Side-chain requirements of a minibinder against an Acinetobacter DUF1330 protein

The site considered here, on a DUF1330 domain-containing protein from Acinetobacter, poses a problem of mixed chemistry. A helical stretch rich in lysine and arginine lies beside strands and loops that offer nonpolar side chains and exposed backbone. A binder has to cover the nonpolar surface while compensating the charged and polar groups that it takes out of water.

The target has the sequence: MSAYIILIRKELKNKDEMKTYTTLARQASQGFNAEPIVFYGQSIALENIESDGVAIIKFSSMQEAQDWYRSDAYQQAKKHRDLAGEYIVILTEGLS

The starting design, a helical minibinder of 88 residues, has the sequence: SVEEIKALEAKALAIIEAFEKGELTGDELWDRIFDLQKEFPSLFQDFRIYYRKSGGDFYPFFSDDPEELLRELKEFVEFLERKRKALQ

All structures here are computed, so every effect on binding is a prediction rather than a measurement. Each round compares one mutation with the parent sequence, meaning the best design up to that point.

The first round makes P41Y in helix 3 of the binder, where proline rests against target G41 and Q42. With P41Y in place, the binder is predicted to underperform the parent sequence, and proline stays. The variant has no reliable modeled placement on the target. A plausible reading is that a tyrosine ring is too large for so close an approach to the target loop.

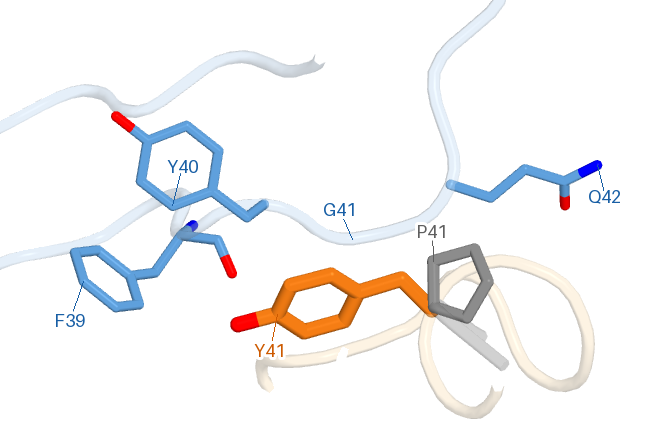
P41Y laid onto the parent's pose near target F39, Y40, G41 and Q42, with the old side chain in gray, the new one in orange and target residues in blue. The close-ups each come from a single predicted structure, whose polar contacts are dashed; the text follows the consensus of the predictions, so the two can differ.

The second round, F62A, removes a ring in the binder's loop that lies against target T22, R26 and F39. Predicted affinity for the variant stays about the same, and the mutation is not kept. Alanine touches only target R26, while binder W30 gains a contact with target K15. In this sequence the ring seems to bring little net benefit.

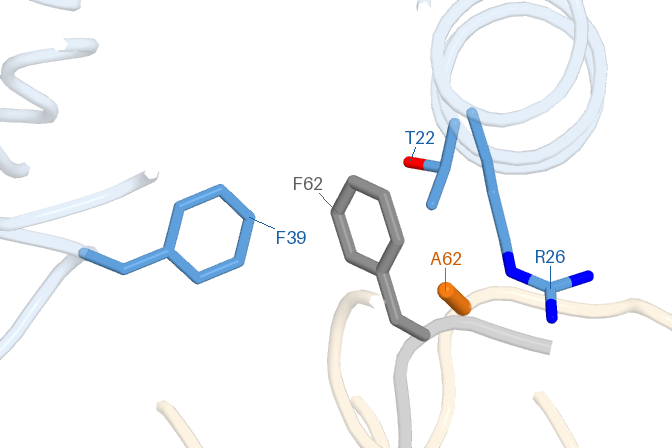
F62A beside target T22, R26 and F39.

In the same loop, Y59K replaces a tyrosine that leans on target P36 and hydrogen bonds to its backbone. The mutation is predicted to destabilize the complex and is set aside. No dependable bound arrangement emerges, perhaps because a flexible, charged lysine cannot stand in for a flat ring on nonpolar surface.

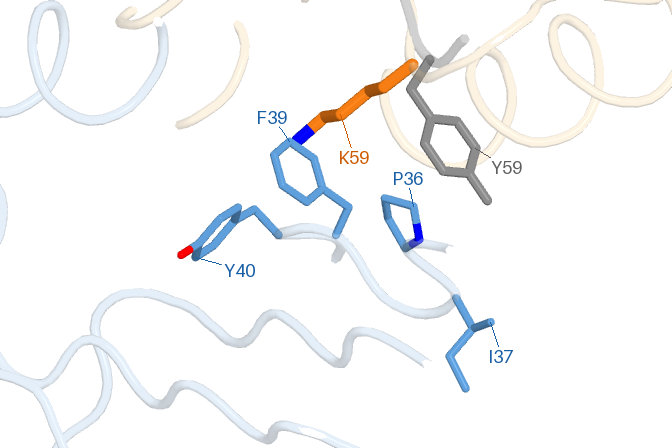
Y59K superimposed on the parent's pose, with target P36, I37, F39 and Y40.

The next round makes D31W in helix 2, where the aspartate forms a salt bridge with target K15. In terms of predicted binding the variant is impaired, so aspartate remains. Its position on the target is uncertain, but losing a charge pair and adding a bulky indole could both contribute.

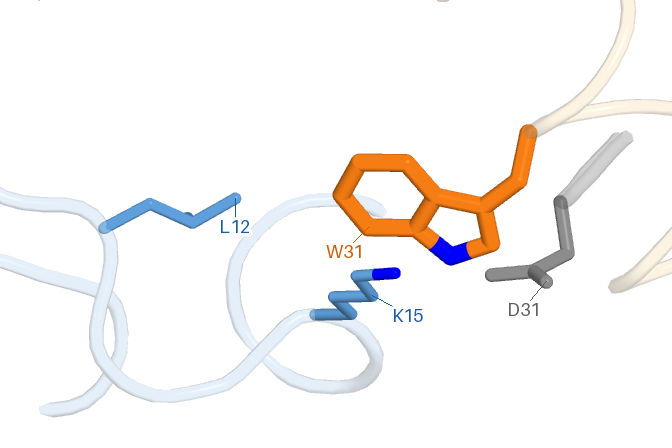
D31W near target L12 and K15.

F62E returns to the phenylalanine that contacts target T22, R26 and F39, this time substituting an acid. With F62E in place, the modeled binder appears to match the parent sequence, which is retained. Glutamate still lies against target R26 and F39, and binder R52 gains a salt bridge with target E35. As with alanine, the ring looks dispensable, and a negative charge near the target arginine brings no evident advantage.

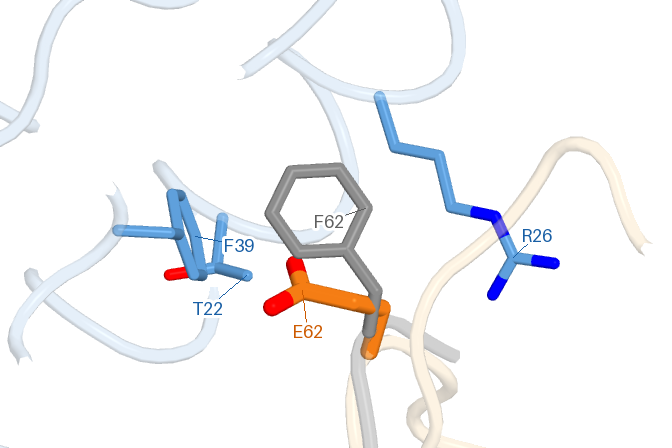
F62E beside target T22, R26 and F39.

S63W enlarges the neighboring loop residue, a serine that only grazes target R26. Predicted affinity goes down, and serine is kept. The variant yields no trustworthy complex to inspect. Tryptophan may crowd the target helix or disturb the shape of the binder's loop.

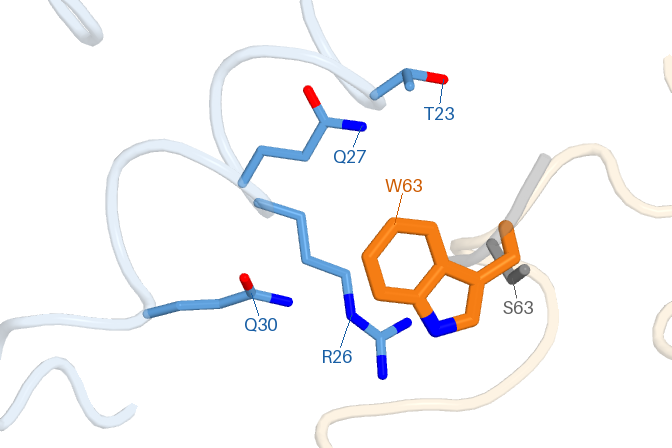
S63W with target T23, R26, Q27 and Q30.

R48A shortens an arginine in helix 3 that lies on target F39 and hydrogen bonds to its backbone. The mutation is predicted to stabilize the complex, and the variant becomes the parent sequence. Alanine makes no lasting target contact itself, but binder R52 now meets target P36, and binder F58 meets target A34 and F39. The long arginine may have kept these neighbors from settling onto the nonpolar patch, at a cost greater than the worth of its own contacts.

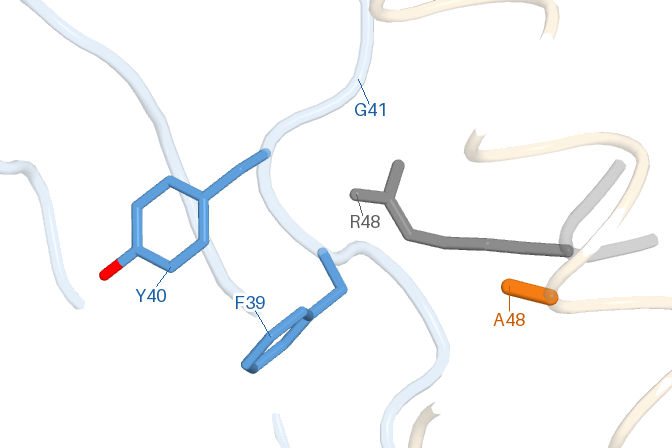
R48A opposite target F39, Y40 and G41.

On this new background, W30Y alters a helix 2 tryptophan that covers target M18 and K19. Modeled binding is impaired, and tryptophan stays. Tyrosine reaches target K19 but not M18, and a new hydrogen bond from binder D64 to target T23 does not make up the difference. The smaller ring probably cannot span both side chains.

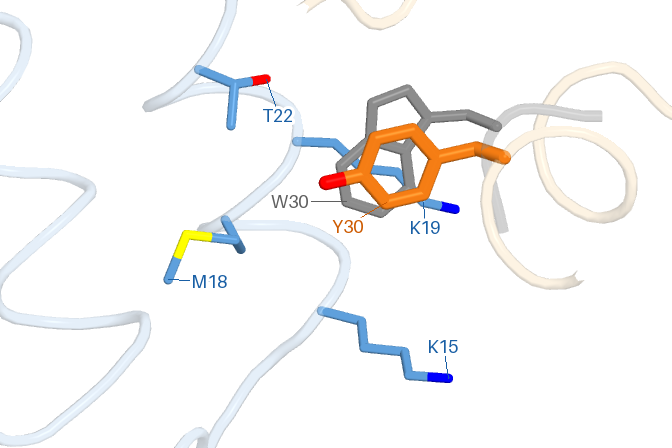
W30Y with target K15, M18, K19 and T22.

D35R reverses the charge of another helix 2 aspartate paired with target K15. With D35R in place, the binder is expected to roughly match the parent sequence, and the mutation is not adopted. Arginine finds no stable partner. Elsewhere, binder D31 gains a salt bridge with target K19, and binder D57 trades its salt bridge with target R26 for a backbone hydrogen bond. Binder D27 also approaches the like charge of target D16, and binder D64 leaves target T23. The original pair may be expendable because binder D31 offers a second acid nearby.

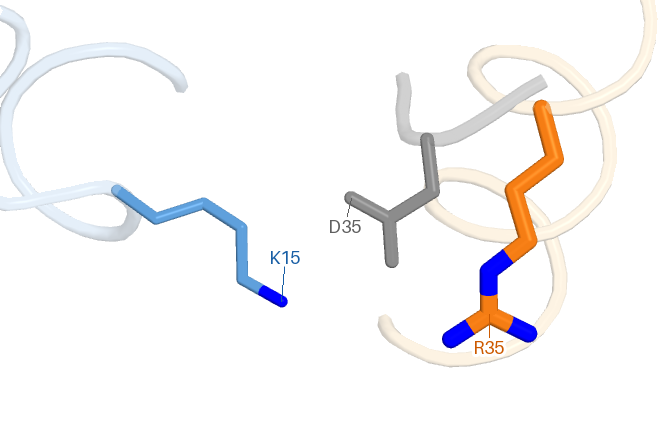
D35R near target K15.

D57Y replaces the loop aspartate that forms a salt bridge with target R26. Predicted affinity stays about level, so the parent sequence stands. Tyrosine lies along target R26 and hydrogen bonds to the backbone of target R26 and Q30, while binder Y59, F62 and D64 lose contact with target P36, A25 and K19, respectively. Local gains seem to be offset by the lost charge pair and looser packing along the loop.

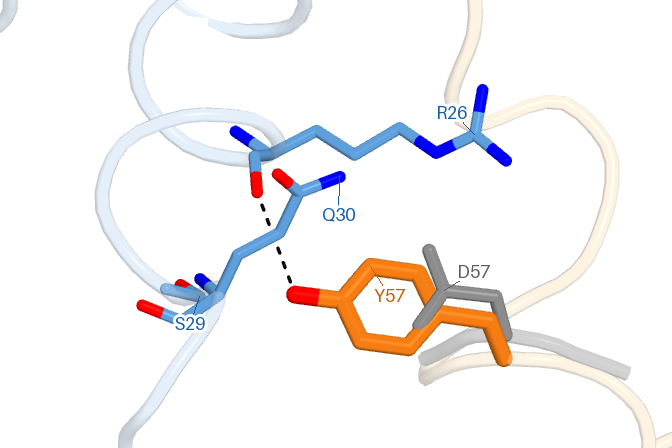
D57Y beside target R26, S29 and Q30.

W30D puts a short acid in place of the tryptophan over target M18 and K19. The mutation is predicted to destabilize the complex severely and is discarded. No convincing binding mode is found. Although aspartate might seem suited to a lysine-rich helix, the result suggests that this position needs to cover methionine and the hydrocarbon part of lysine.

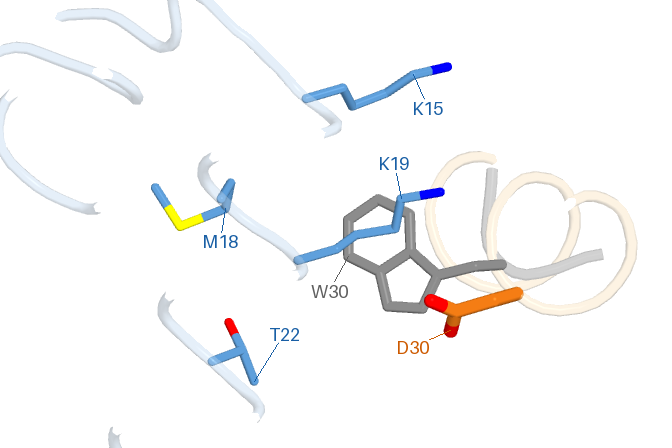
W30D with target K15, M18, K19 and T22.

W30F exchanges the same tryptophan, with its contacts to target M18 and K19, for phenylalanine. Predicted binding is impaired, and tryptophan is again retained. Like tyrosine, phenylalanine touches only target K19, and binder F58 also loses target A34. Taken together, the three substitutions imply that a single aromatic ring does part of the job and that the breadth of the indole does the rest.

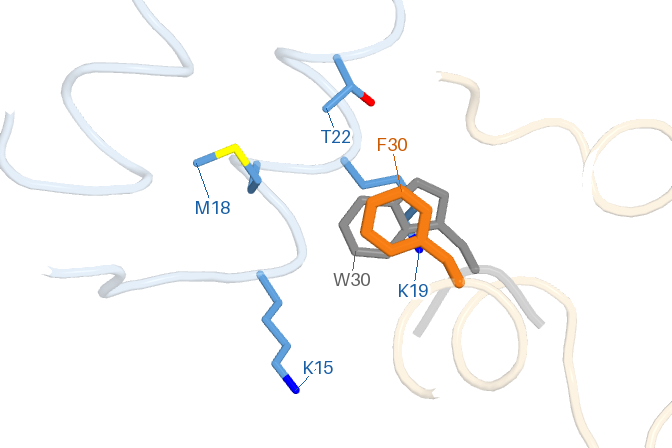
W30F with target K15, M18, K19 and T22.

K38A trims a helix 2 lysine that pairs with target D52 but also sits near the positive charge of target R9. With K38A in place, the modeled binder appears about equal to the parent sequence, and lysine is left as it is. Alanine has no persistent contact, and binder Y59, F62 and D64 lose their packing against target P36, A25 and K19. Removing an attraction and a repulsion together may leave little net change.

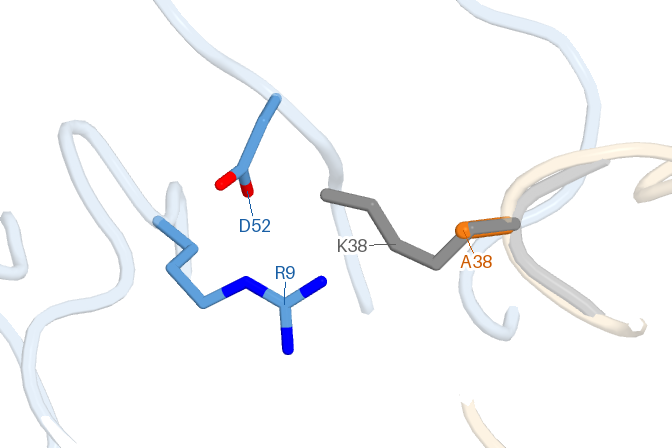
K38A near target R9 and D52.

F58L changes a loop phenylalanine that sits on target A34, P36, F39 and I57. Predicted affinity rises sharply, and F58L joins R48A in the parent sequence. Leucine contacts target S29 and A34. Binder Q45 gains a hydrogen bond to the backbone of target F39, binder A48 now touches that residue, and binder E72 forms a salt bridge with target R26. In exchange, binder Y59 loses a hydrogen bond to the target F39 backbone, and binder F62 leaves target A25. Since leucine itself touches less of the patch, the gain probably comes from letting the surrounding interface seat better.

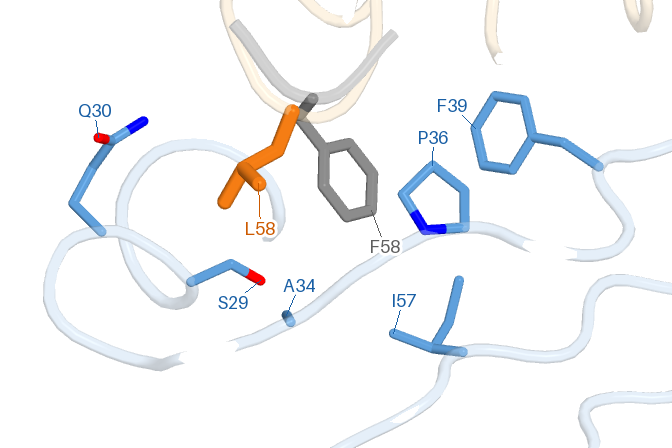
F58L among target S29, Q30, A34, P36, F39 and I57.

Y59I acts on the adjacent tyrosine, which now lies against target R26, F39 and I57 and makes a backbone hydrogen bond to that arginine. The mutation is predicted to destabilize the complex greatly, so tyrosine stays. Isoleucine touches target P36 and F39 but not R26. Binder Q45 and A48 lose their newly formed interactions with target F39, and binder D57 no longer rests on target R26. Gains elsewhere, such as binder F34 meeting target M18, do not compensate. Considered alongside Y59K, this suggests that the tyrosine ring is needed to link the target's helix and strands.

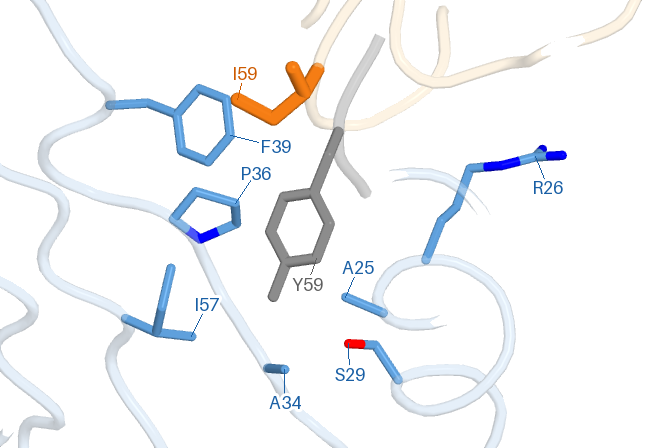
Y59I with target R26, P36, F39, I57 and neighboring residues.

Q37M replaces a helix 2 glutamine that hydrogen bonds to the backbone of target Y40. Computed binding is impaired, and glutamine is kept. Methionine holds no consistent contact with the target. It is similar in length but lacks the amide, so the missing hydrogen bond is the likely cause.

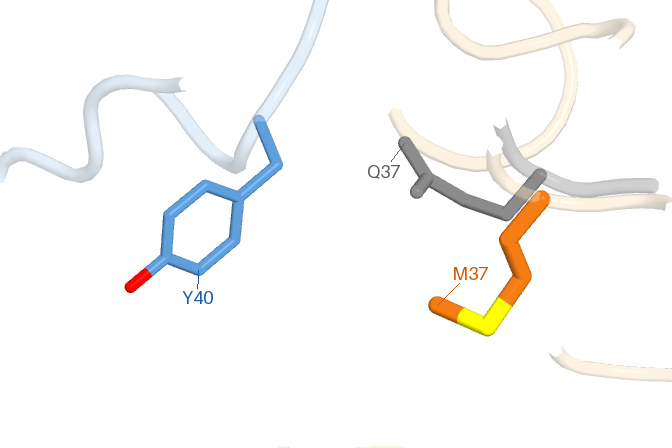
Q37M near target Y40.

F62A is now made in the sequence carrying R48A and F58L, where the phenylalanine contacts target T22, R26 and F39 and forms a backbone hydrogen bond to the arginine. With F62A in place, the binder is predicted to outbind the parent sequence by a wide margin, and the mutation is carried forward. Alanine still touches target T22 and R26, and it makes a backbone hydrogen bond to target T23 as binder D64 loses one. Binder Y51 and D57 gain hydrogen bonds to target R26 and Q30, respectively, and binder F34 meets target M18. The same mutation is neutral in the starting design, so its value depends on context. Once the other two mutations have reseated the interface, the ring may be what prevents a closer fit.

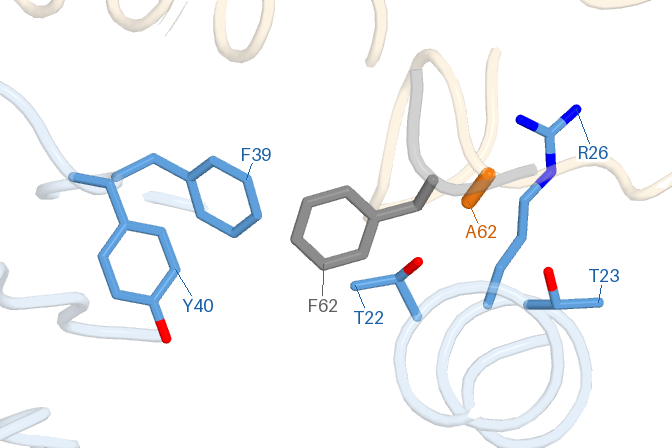
F62A with target T22, T23, R26, F39 and Y40.

D64N removes the charge from a loop aspartate resting on target T23. Predicted affinity is essentially the same, and the parent sequence is unchanged. Asparagine only brushes target K19 and T23, consistent with a peripheral position where the charge matters little.

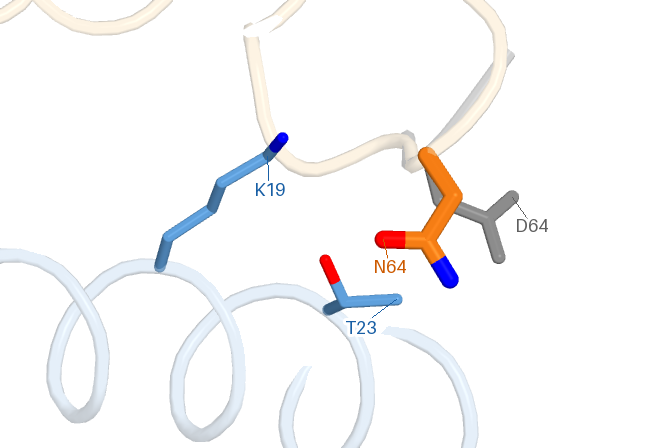
D64N near target K19 and T23.

The best design in the series combines R48A, F58L and F62A, and it is predicted to bind far better than the starting design, with a confidently modeled interface. Its sequence is: SVEEIKALEAKALAIIEAFEKGELTGDELWDRIFDLQKEFPSLFQDFAIYYRKSGGDLYPFASDDPEELLRELKEFVEFLERKRKALQ

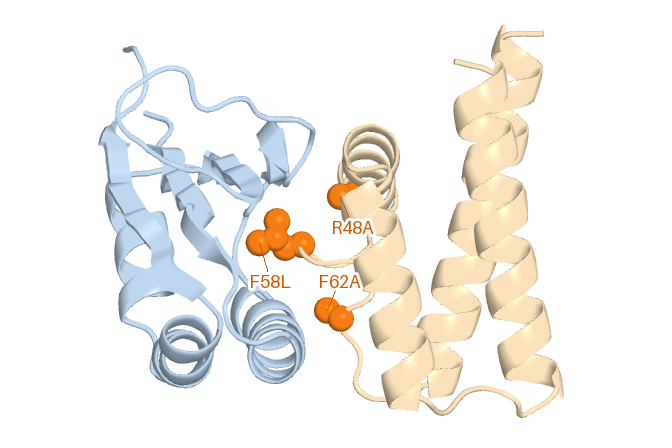
The whole final complex, with the target in pale blue, the binder in pale orange and the side chains that differ from the start as orange spheres.

On the target's helical stretch, the predictions favor broad nonpolar cover flanked by acids. Binder position 30 does best as tryptophan, lying across target K15, M18 and K19, and smaller rings or aspartate do worse. Binder D31 is worth keeping opposite target K15, whereas the charges at binder positions 35, 38 and 64 appear negotiable. Binder F34 adds packing and binder D27 pairs with target K19, although neither is varied here.

Toward the target's strands and loops, the predictions favor glutamine at binder position 37 for its hydrogen bond to the target Y40 backbone, and tyrosine at position 59, which in the final model spans target T22, A25, R26 and F39 and hydrogen bonds to target Y21. Around that tyrosine they favor modest side chains: alanine at 48 against target F39, leucine at 58 on the patch formed by target S29, A34, P36, F39 and I57, and, with those two present, alanine at 62. This arrangement surrounds target R26 with binder Y51, D57, E68 and E72, though no mutation shows any one of these polar contacts to be essential.

The predictions argue against large aromatic residues at binder positions 31, 41 and 63, and against giving up the rings at 30 and 59. Overall, they favor a binder that keeps these two aromatic anchors and carries little enough bulk at 48, 58 and 62 for the rest of its surface to reach the target.